# Mutating a nanobody against a Desulfovibrio cation transporter

The target is a cation transporter from Desulfovibrio, and the sequence used here may represent just one of its domains.

Target sequence: MNTLHLLRYVRSFVDGRVRIRHPALRNGSVAALAETRLKAIAGVNAVECNPISGSVLILYDSKAIPKERLFAIGEAWAVYLDKVRGGKPADVPEF

The binder is a 124-residue nanobody (VHH), starting from: QVQLVESGGGLVQAGDSLTLSCAASGRTFSIKLMGWFRQHPGKEREFVASIIWIFGITYYADSVKGRFTISRDDVKNMVYLQMNSLKPEDTAVYYCAAASLGTSPYAAESYDYWGQGTQVTVSS

Backbone model:
Amino acid sequence: MNTLHLLRYVRSFVDGRVRIRHPALRNGSVAALAETRLKAIAGVNAVECNPISGSVLILYDSKAIPKERLFAIGEAWAVYLDKVRGGKPADVPEF
Amino acid sequence: QVQLVESGGGLVQAGDSLTLSCAASGRTFSIKLMGWFRQHPGKEREFVASIIWIFGITYYADSVKGRFTISRDDVKNMVYLQMNSLKPEDTAVYYCAAASLGTSPYAAESYDYWGQGTQVTVSS
């Protein structure tokens, strides 16, 4: 069964700007890890986490990150965050 | 609430092409997936194609891959199913569906809103 994890957490999306809200991002260590790793991806211009709400705002160059790659990155992180929220072992996504 | 209205069905010959349309209205900003399912006489609805609204990423049943194309017009809130090289086996009632959670593109139970269906009949 091919279950998707990302879409339910998308709060807003326009070309070059996405906002996600996930309860696991209310943990400061998780948010800091996500911020560090997402900032390292080529084409990501800014990452701003808000651990109070559990949100992350990502600004990116849509010419550098095709929609399929953006979806794959988001899906991998949503899977990771779901596992962390459930207290399960999880490998940090690499891109 | 979301309302879905299909159009474009009809009777065609094997090998013909046909385009189905689905107009979405109401609280459409909450839709994450839209798709097409079909129901053959006496059988359960089966998945045909779906599209992730904001990403435009598409999924197809193996039986239609290469022949059918799902697309969207986000300005008009329309989803289309272009059906090429139609076969008698494609004869079915085709349903447009939409999902607000977006957890499974393939599973009918993941879709919250359904149209009333449009008949496609492909004669040999």

The site combines the target's N-terminal stretch (N2 to F13) with a helix carrying K67, E68, L70 and F71. Numbering runs sequentially along each chain, without an antibody scheme. Every structure and outcome here was computed, and no binding was measured. Each step was made on, and compared with, the best design so far, called the working design.

## Step 1: K32->H, G56->D, T103->Y

Binder K32, in CDR1, lay against target L7 and hydrogen-bonded to its backbone. G56, in CDR2, grazed target K67, while T103, in CDR3, shared a backbone-to-backbone hydrogen bond with target L4.

The calculation strongly disfavored this trio and gave no reliable pose. Histidine may have been too short to replace lysine, or tyrosine too bulky for its spot, but the effects could not be separated.

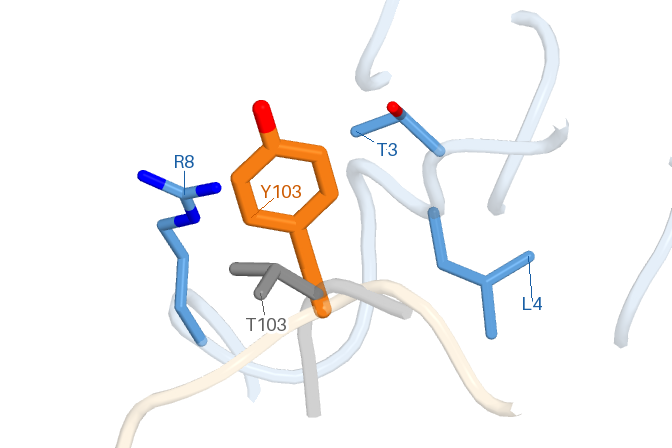
T103->Y laid onto the earlier pose near target T3, L4 and R8, with the old side chain gray, the new one orange and target residues blue. These views use one predicted model apiece and draw its polar contacts as dashes; the text counts only contacts that most of the models share.

## Step 2: F55->G, L101->A

Binder F55 nestled among target L6, L7, F13, L70 and F71, whereas L101 only brushed target L7 and R8.

The pair was predicted to diminish binding sharply, leaving no trustworthy complex. Losing the phenyl ring was the likelier cause, since it had bridged hydrophobic residues from both parts of the site.

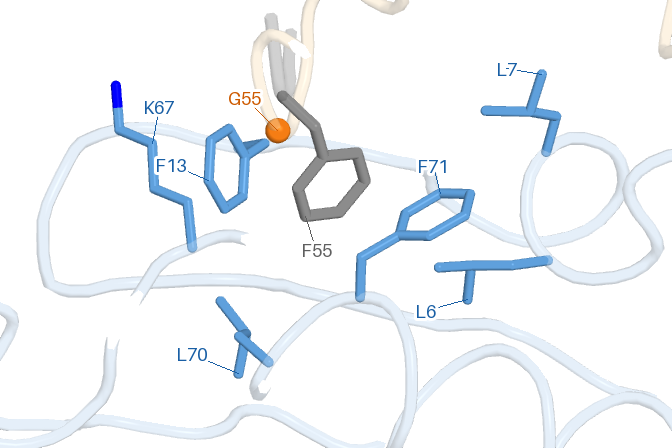
F55->G with target L6, L7, F13, K67, L70 and F71.

## Step 3: I54->M, F55->A, T103->G

Binder I54 touched target V10 and F13, next to F55 in its hydrophobic cluster. T103 made the backbone bond to target L4.

This variant was expected to be a far weaker binder and could not be placed with confidence. Alanine would leave most of the ring's space empty, though the other mutations may have contributed.

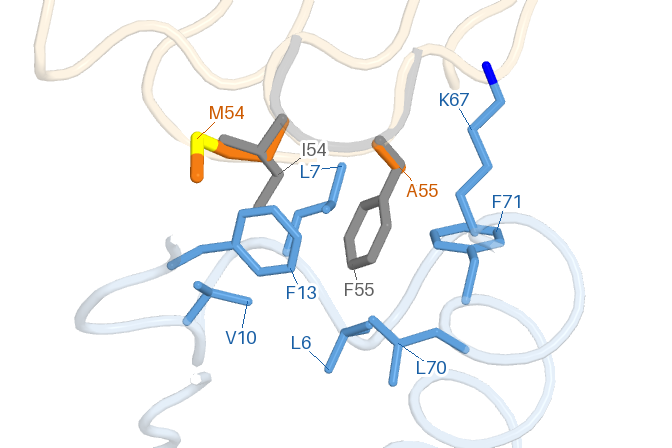
F55->A and I54->M laid onto the earlier pose, with target L6, L7, V10, F13, K67, L70 and F71.

## Step 4: A107->L

Binder A107, in CDR3, had no lasting contact with the target.

The mutation was predicted to be harmless but no improvement, and was not kept. Leucine made no consistent contact either, so its extra hydrophobic surface apparently went unused.

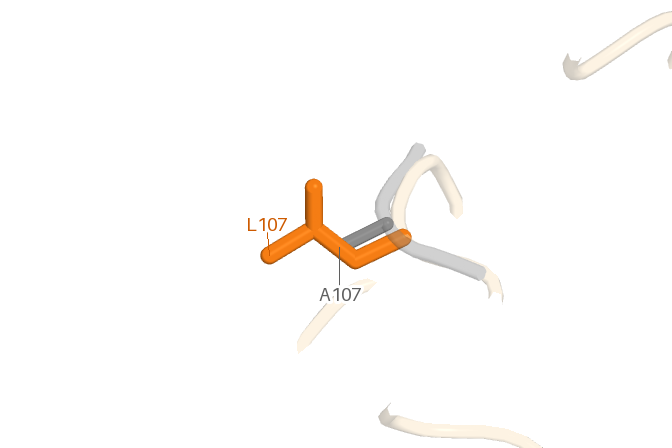
A107->L, with no target residue near enough to be drawn.

## Step 5: L33->I, I54->S, T103->G

Binder L33 rested against target L7, I54 covered target V10 and F13, and T103 paired with the backbone of target L4.

Together these were predicted to be very harmful, and no dependable pose emerged. Serine offers little to a nonpolar surface, and glycine might have loosened CDR3. Even the switch to isoleucine moves a branch point and could have disturbed the fit.

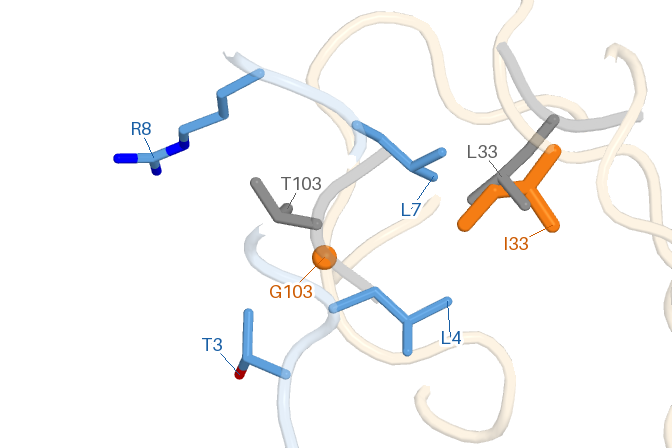
T103->G and L33->I with target T3, L4, L7 and R8.

## Step 6: I57->L, T103->S, P105->V

Binder I57 leaned on target F71. T103 and P105 both met target L4, through a backbone bond and nonpolar contact respectively.

The set was expected to hurt, and the starting sequence remained the working design. L57 reached target K67 and E68 as well as F71, while S103 and V105 preserved the contacts with L4. Binder S104 gained a hydrogen bond to the backbone of target N2, but K32 lost its bond to target L7. That loss, or greater flexibility without proline, may have outweighed the gains.

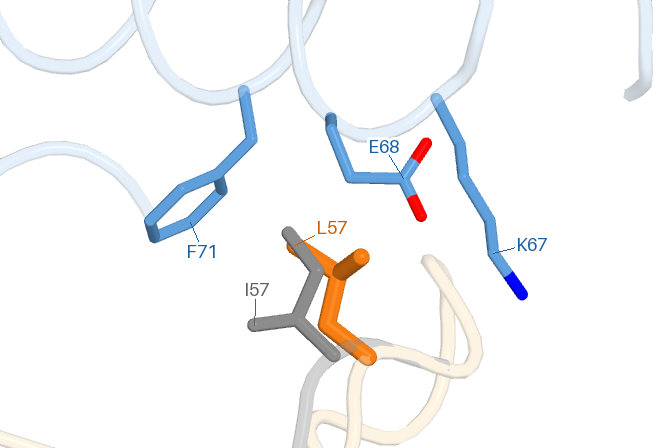
I57->L with target K67, E68 and F71.

## Step 7: I54->F

Binder I54 sat against target V10 and F13.

Phenylalanine was predicted to diminish binding and was not adopted. It touched F13 but no longer V10. Binder I52 gained contact with target L4, while both I52 and F55 lost target L7. In this background, the larger ring seemed to shift CDR2 away from that leucine.

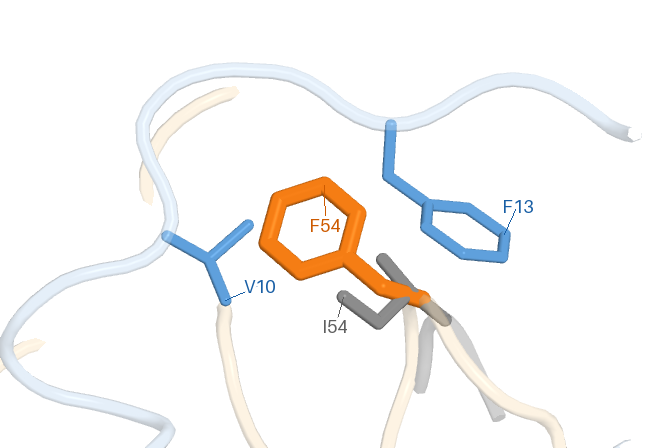
I54->F with target V10 and F13.

## Step 8: I54->F, G56->D, G102->P

Binder I54 again started on target V10 and F13. G56 was barely within reach of target K67, and G102 skimmed target L4 and L7.

The calculation favored this combination, which became the working design. D56 formed a salt bridge with target K67, and F54 touched target F13 while its backbone hydrogen-bonded to K67. P102 settled against target L4 and L7, and binder L101 now lay along target R8.

Since I54->F alone had been disfavored, one or both companions evidently made the difference. Aspartate complements lysine's charge, and proline adds nonpolar surface while stiffening a loop. G56->D had also appeared in the disfavored step 1, so it was no guarantee.

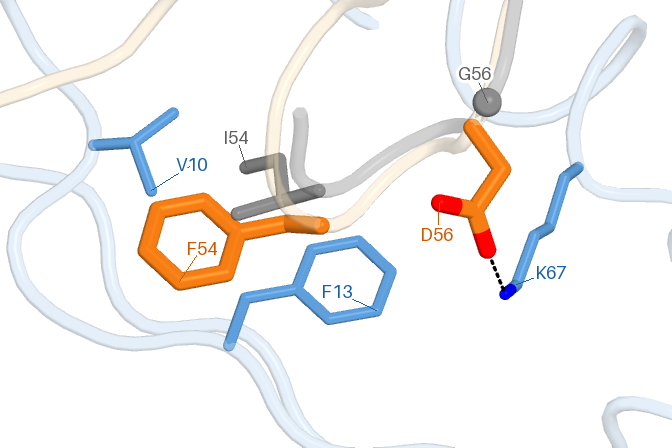
I54->F and G56->D with target V10, F13 and K67.

## Step 9: K32->R

In the new working design, binder K32 touched target L7 and V10 but lacked its original hydrogen bond.

Arginine was predicted to boost binding and was carried forward. R32 stayed against L7 and hydrogen-bonded to the backbones of both L7 and V10. Binder F54 picked up target V10, and the backbone of L101 bonded to target R8. The long, multi-donor guanidinium side chain probably suited these backbone carbonyls well enough to offset the like charge of nearby target R11.

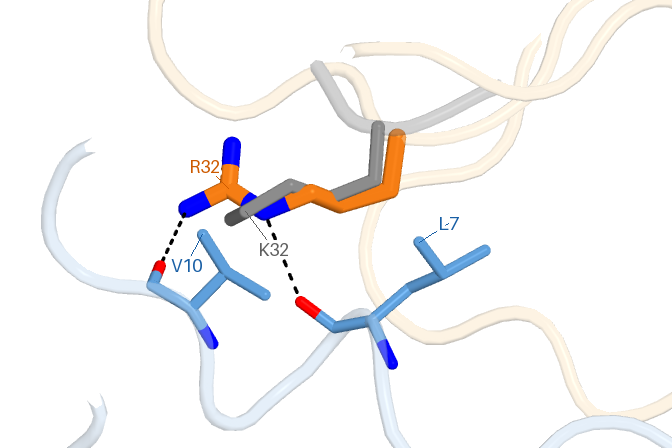
K32->R with target L7 and V10.

## Step 10: F55->Q, L101->W, P102->L

Binder F55 occupied the hydrophobic cluster, L101 touched and hydrogen-bonded to target R8, and P102 covered target L4 and L7.

A much weaker binder was expected, with no credible docking arrangement. Glutamine's polar amide was probably a poor match for the cluster, and CDR3 simultaneously gained bulk and lost a proline.

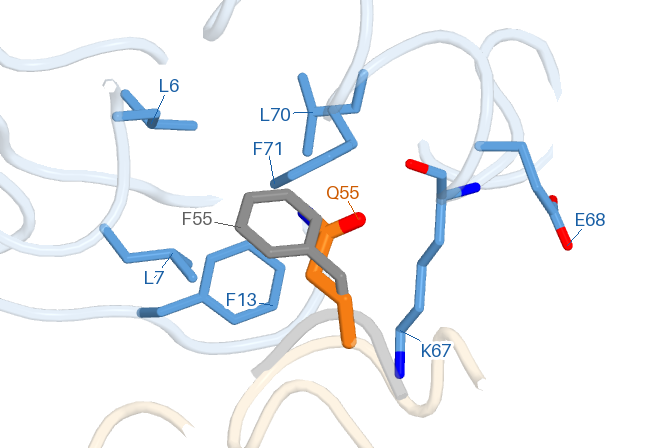
F55->Q laid onto the earlier pose, with target L6, L7, F13, K67, E68, L70 and F71.

## Step 11: F55->W, L101->D, P102->V

The same binder positions changed: F55 in the cluster, L101 beside target R8, and P102 over target L4 and L7.

This set was heavily disfavored by the calculation, and its pose was uncertain. Tryptophan is aromatic but may have been too large. Aspartate could in principle pair with R8, yet any such benefit failed to rescue the combination.

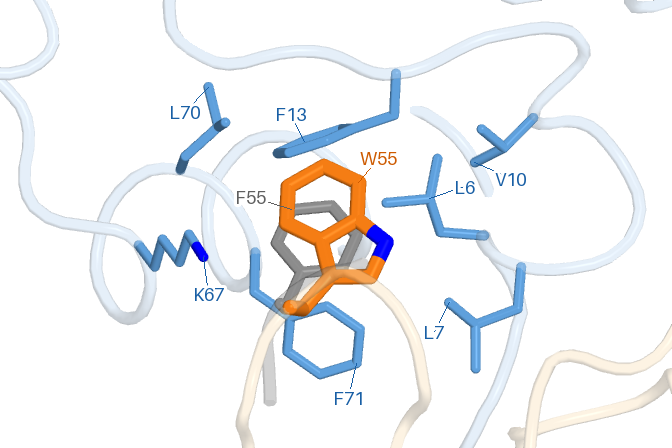
F55->W laid onto the earlier pose, with target L6, L7, V10, F13, K67, L70 and F71.

## Step 12: I52->L, S100->T

Binder I52 contacted target L7 and F71, while S100 had no stable target partner.

The pair was predicted to be helpful, and both mutations entered the working design. L52 reached target L4 in addition to L7 and F71, and binder I57 gained target E68. T100 still made no persistent contact. Leucine may have fitted the nonpolar surface better, but threonine could equally have helped by shaping CDR3.

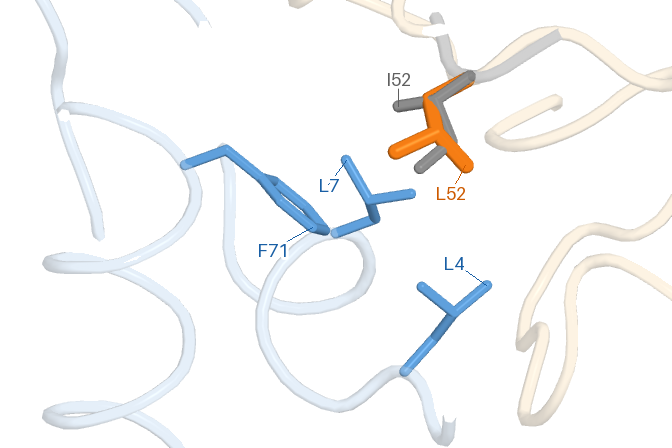
I52->L with target L4, L7 and F71.

## Step 13: R32->H, I57->K, S104->L

Binder R32 bonded to the backbone of target L7 and V10. I57 lay across target K67, E68 and F71, and S104 lightly touched target N2 and L4.

These mutations were expected to hurt badly, and no convincing pose remained. As in step 1, histidine may have lacked the necessary reach. Lysine at 57 would also bring positive charge near target K67.

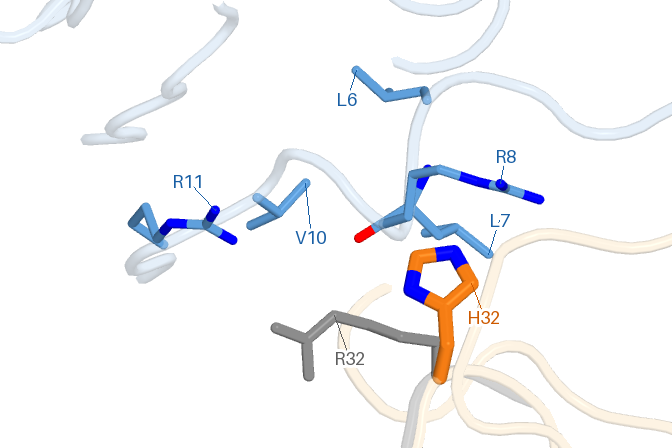
R32->H laid onto the earlier pose, with target L6, L7, R8, V10 and R11.

## Step 14: F54->I, T103->G

Binder F54 covered target V10 and F13, and T103 held the backbone bond to target L4.

Binding was predicted to diminish steeply, with no well-defined complex. Isoleucine at 54 had been compatible with the starting pose, which cast suspicion on glycine. Its flexibility might undermine a bond that needs no side chain, although T103->G was never tried alone.

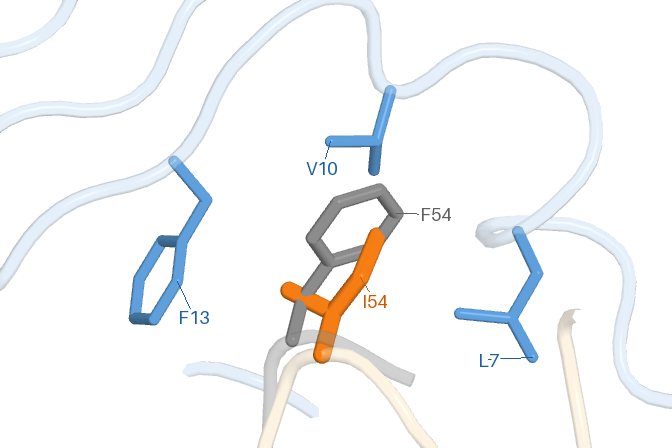
F54->I with target L7, V10 and F13.

## Step 15: D56->E, S104->R, P105->R

By now, binder D56 met target K67 through a backbone hydrogen bond. S104 brushed target N2 and L4, and P105 rested on L4.

The calculation went strongly against this variant and could not position it reliably. The arginines put bulk and charge beside a target leucine and removed proline's constraint, a plausible explanation, though glutamate could not be cleared.

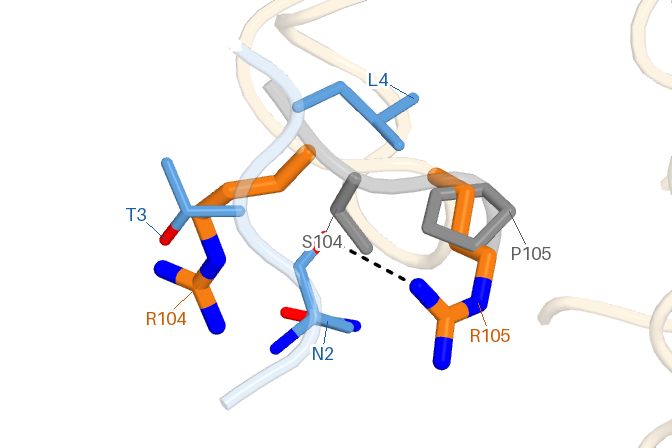
P105->R and S104->R with target N2, T3 and L4.

## Step 16: L52->V

Binder L52 touched target L4, L7 and F71.

Valine was predicted to be essentially neutral, so leucine stayed. V52 retained only L7, suggesting that the other contacts were dispensable and that they did not by themselves explain the gain in step 12.

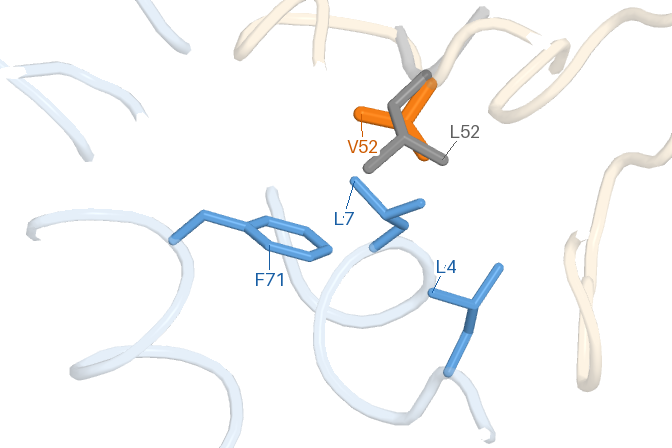
L52->V with target L4, L7 and F71.

## Step 17: F55->L, I57->Q, T103->I

Binder F55 filled the hydrophobic cluster, I57 spanned target K67, E68 and F71, and T103 bonded to the backbone of target L4.

The variant was expected to be a far weaker binder and was set aside. It adopted a different pose, in which L55 and Q57 had no regular target contacts and I103 lay against target F13, K67 and F71. Weakening CDR2's hydrophobic face may have let CDR3 take over part of that surface.

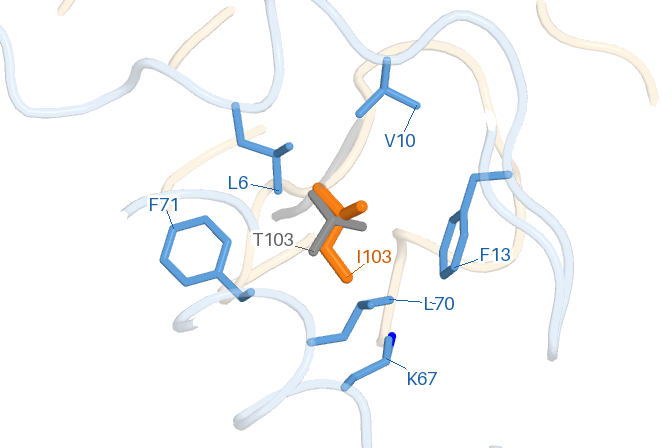
T103->I with the old binder laid onto the new pose, showing target L6, V10, F13, K67, L70 and F71.

## The resulting design

The best design came from step 12 and carried K32->R, I52->L, I54->F, G56->D, S100->T and G102->P. It was expected to be a far stronger binder than the start, with a confidently modelled interface.

Final sequence: QVQLVESGGGLVQAGDSLTLSCAASGRTFSIRLMGWFRQHPGKEREFVASILWFFDITYYADSVKGRFTISRDDVKNMVYLQMNSLKPEDTAVYYCAAATLPTSPYAAESYDYWGQGTQVTVSS

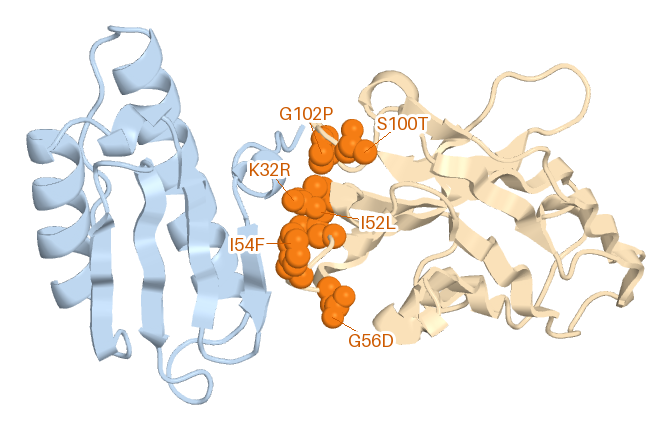
The final complex, with the target pale blue, the binder pale orange and side chains that differ from the start as orange spheres.

## What this target wants from a binder

The predictions favored a hydrophobic CDR2 centered on F55, set among target L6, L7, F13, L70 and F71. Every variant replacing it fared far worse, although each also carried other mutations. Around it, they favored an aliphatic residue at binder 52 (leucine or valine), isoleucine at 57, and aspartate at 56 near target K67. Phenylalanine at 54 was favored only when it arrived with D56 and P102.

In CDR1, arginine at 32 gave the clearest isolated gain, probably by bonding to the backbone of target L7 and V10. In CDR3, the favored arrangement had L101 along target R8, prolines at 102 and 105 against target L4, and T103 pairing with that residue's backbone.

The predictions argued against combinations that replaced F55 or introduced histidine at 32, glycine or a large side chain at 103, or arginines at 104 and 105. Enlarging binder 107, away from the interface, offered no predicted benefit.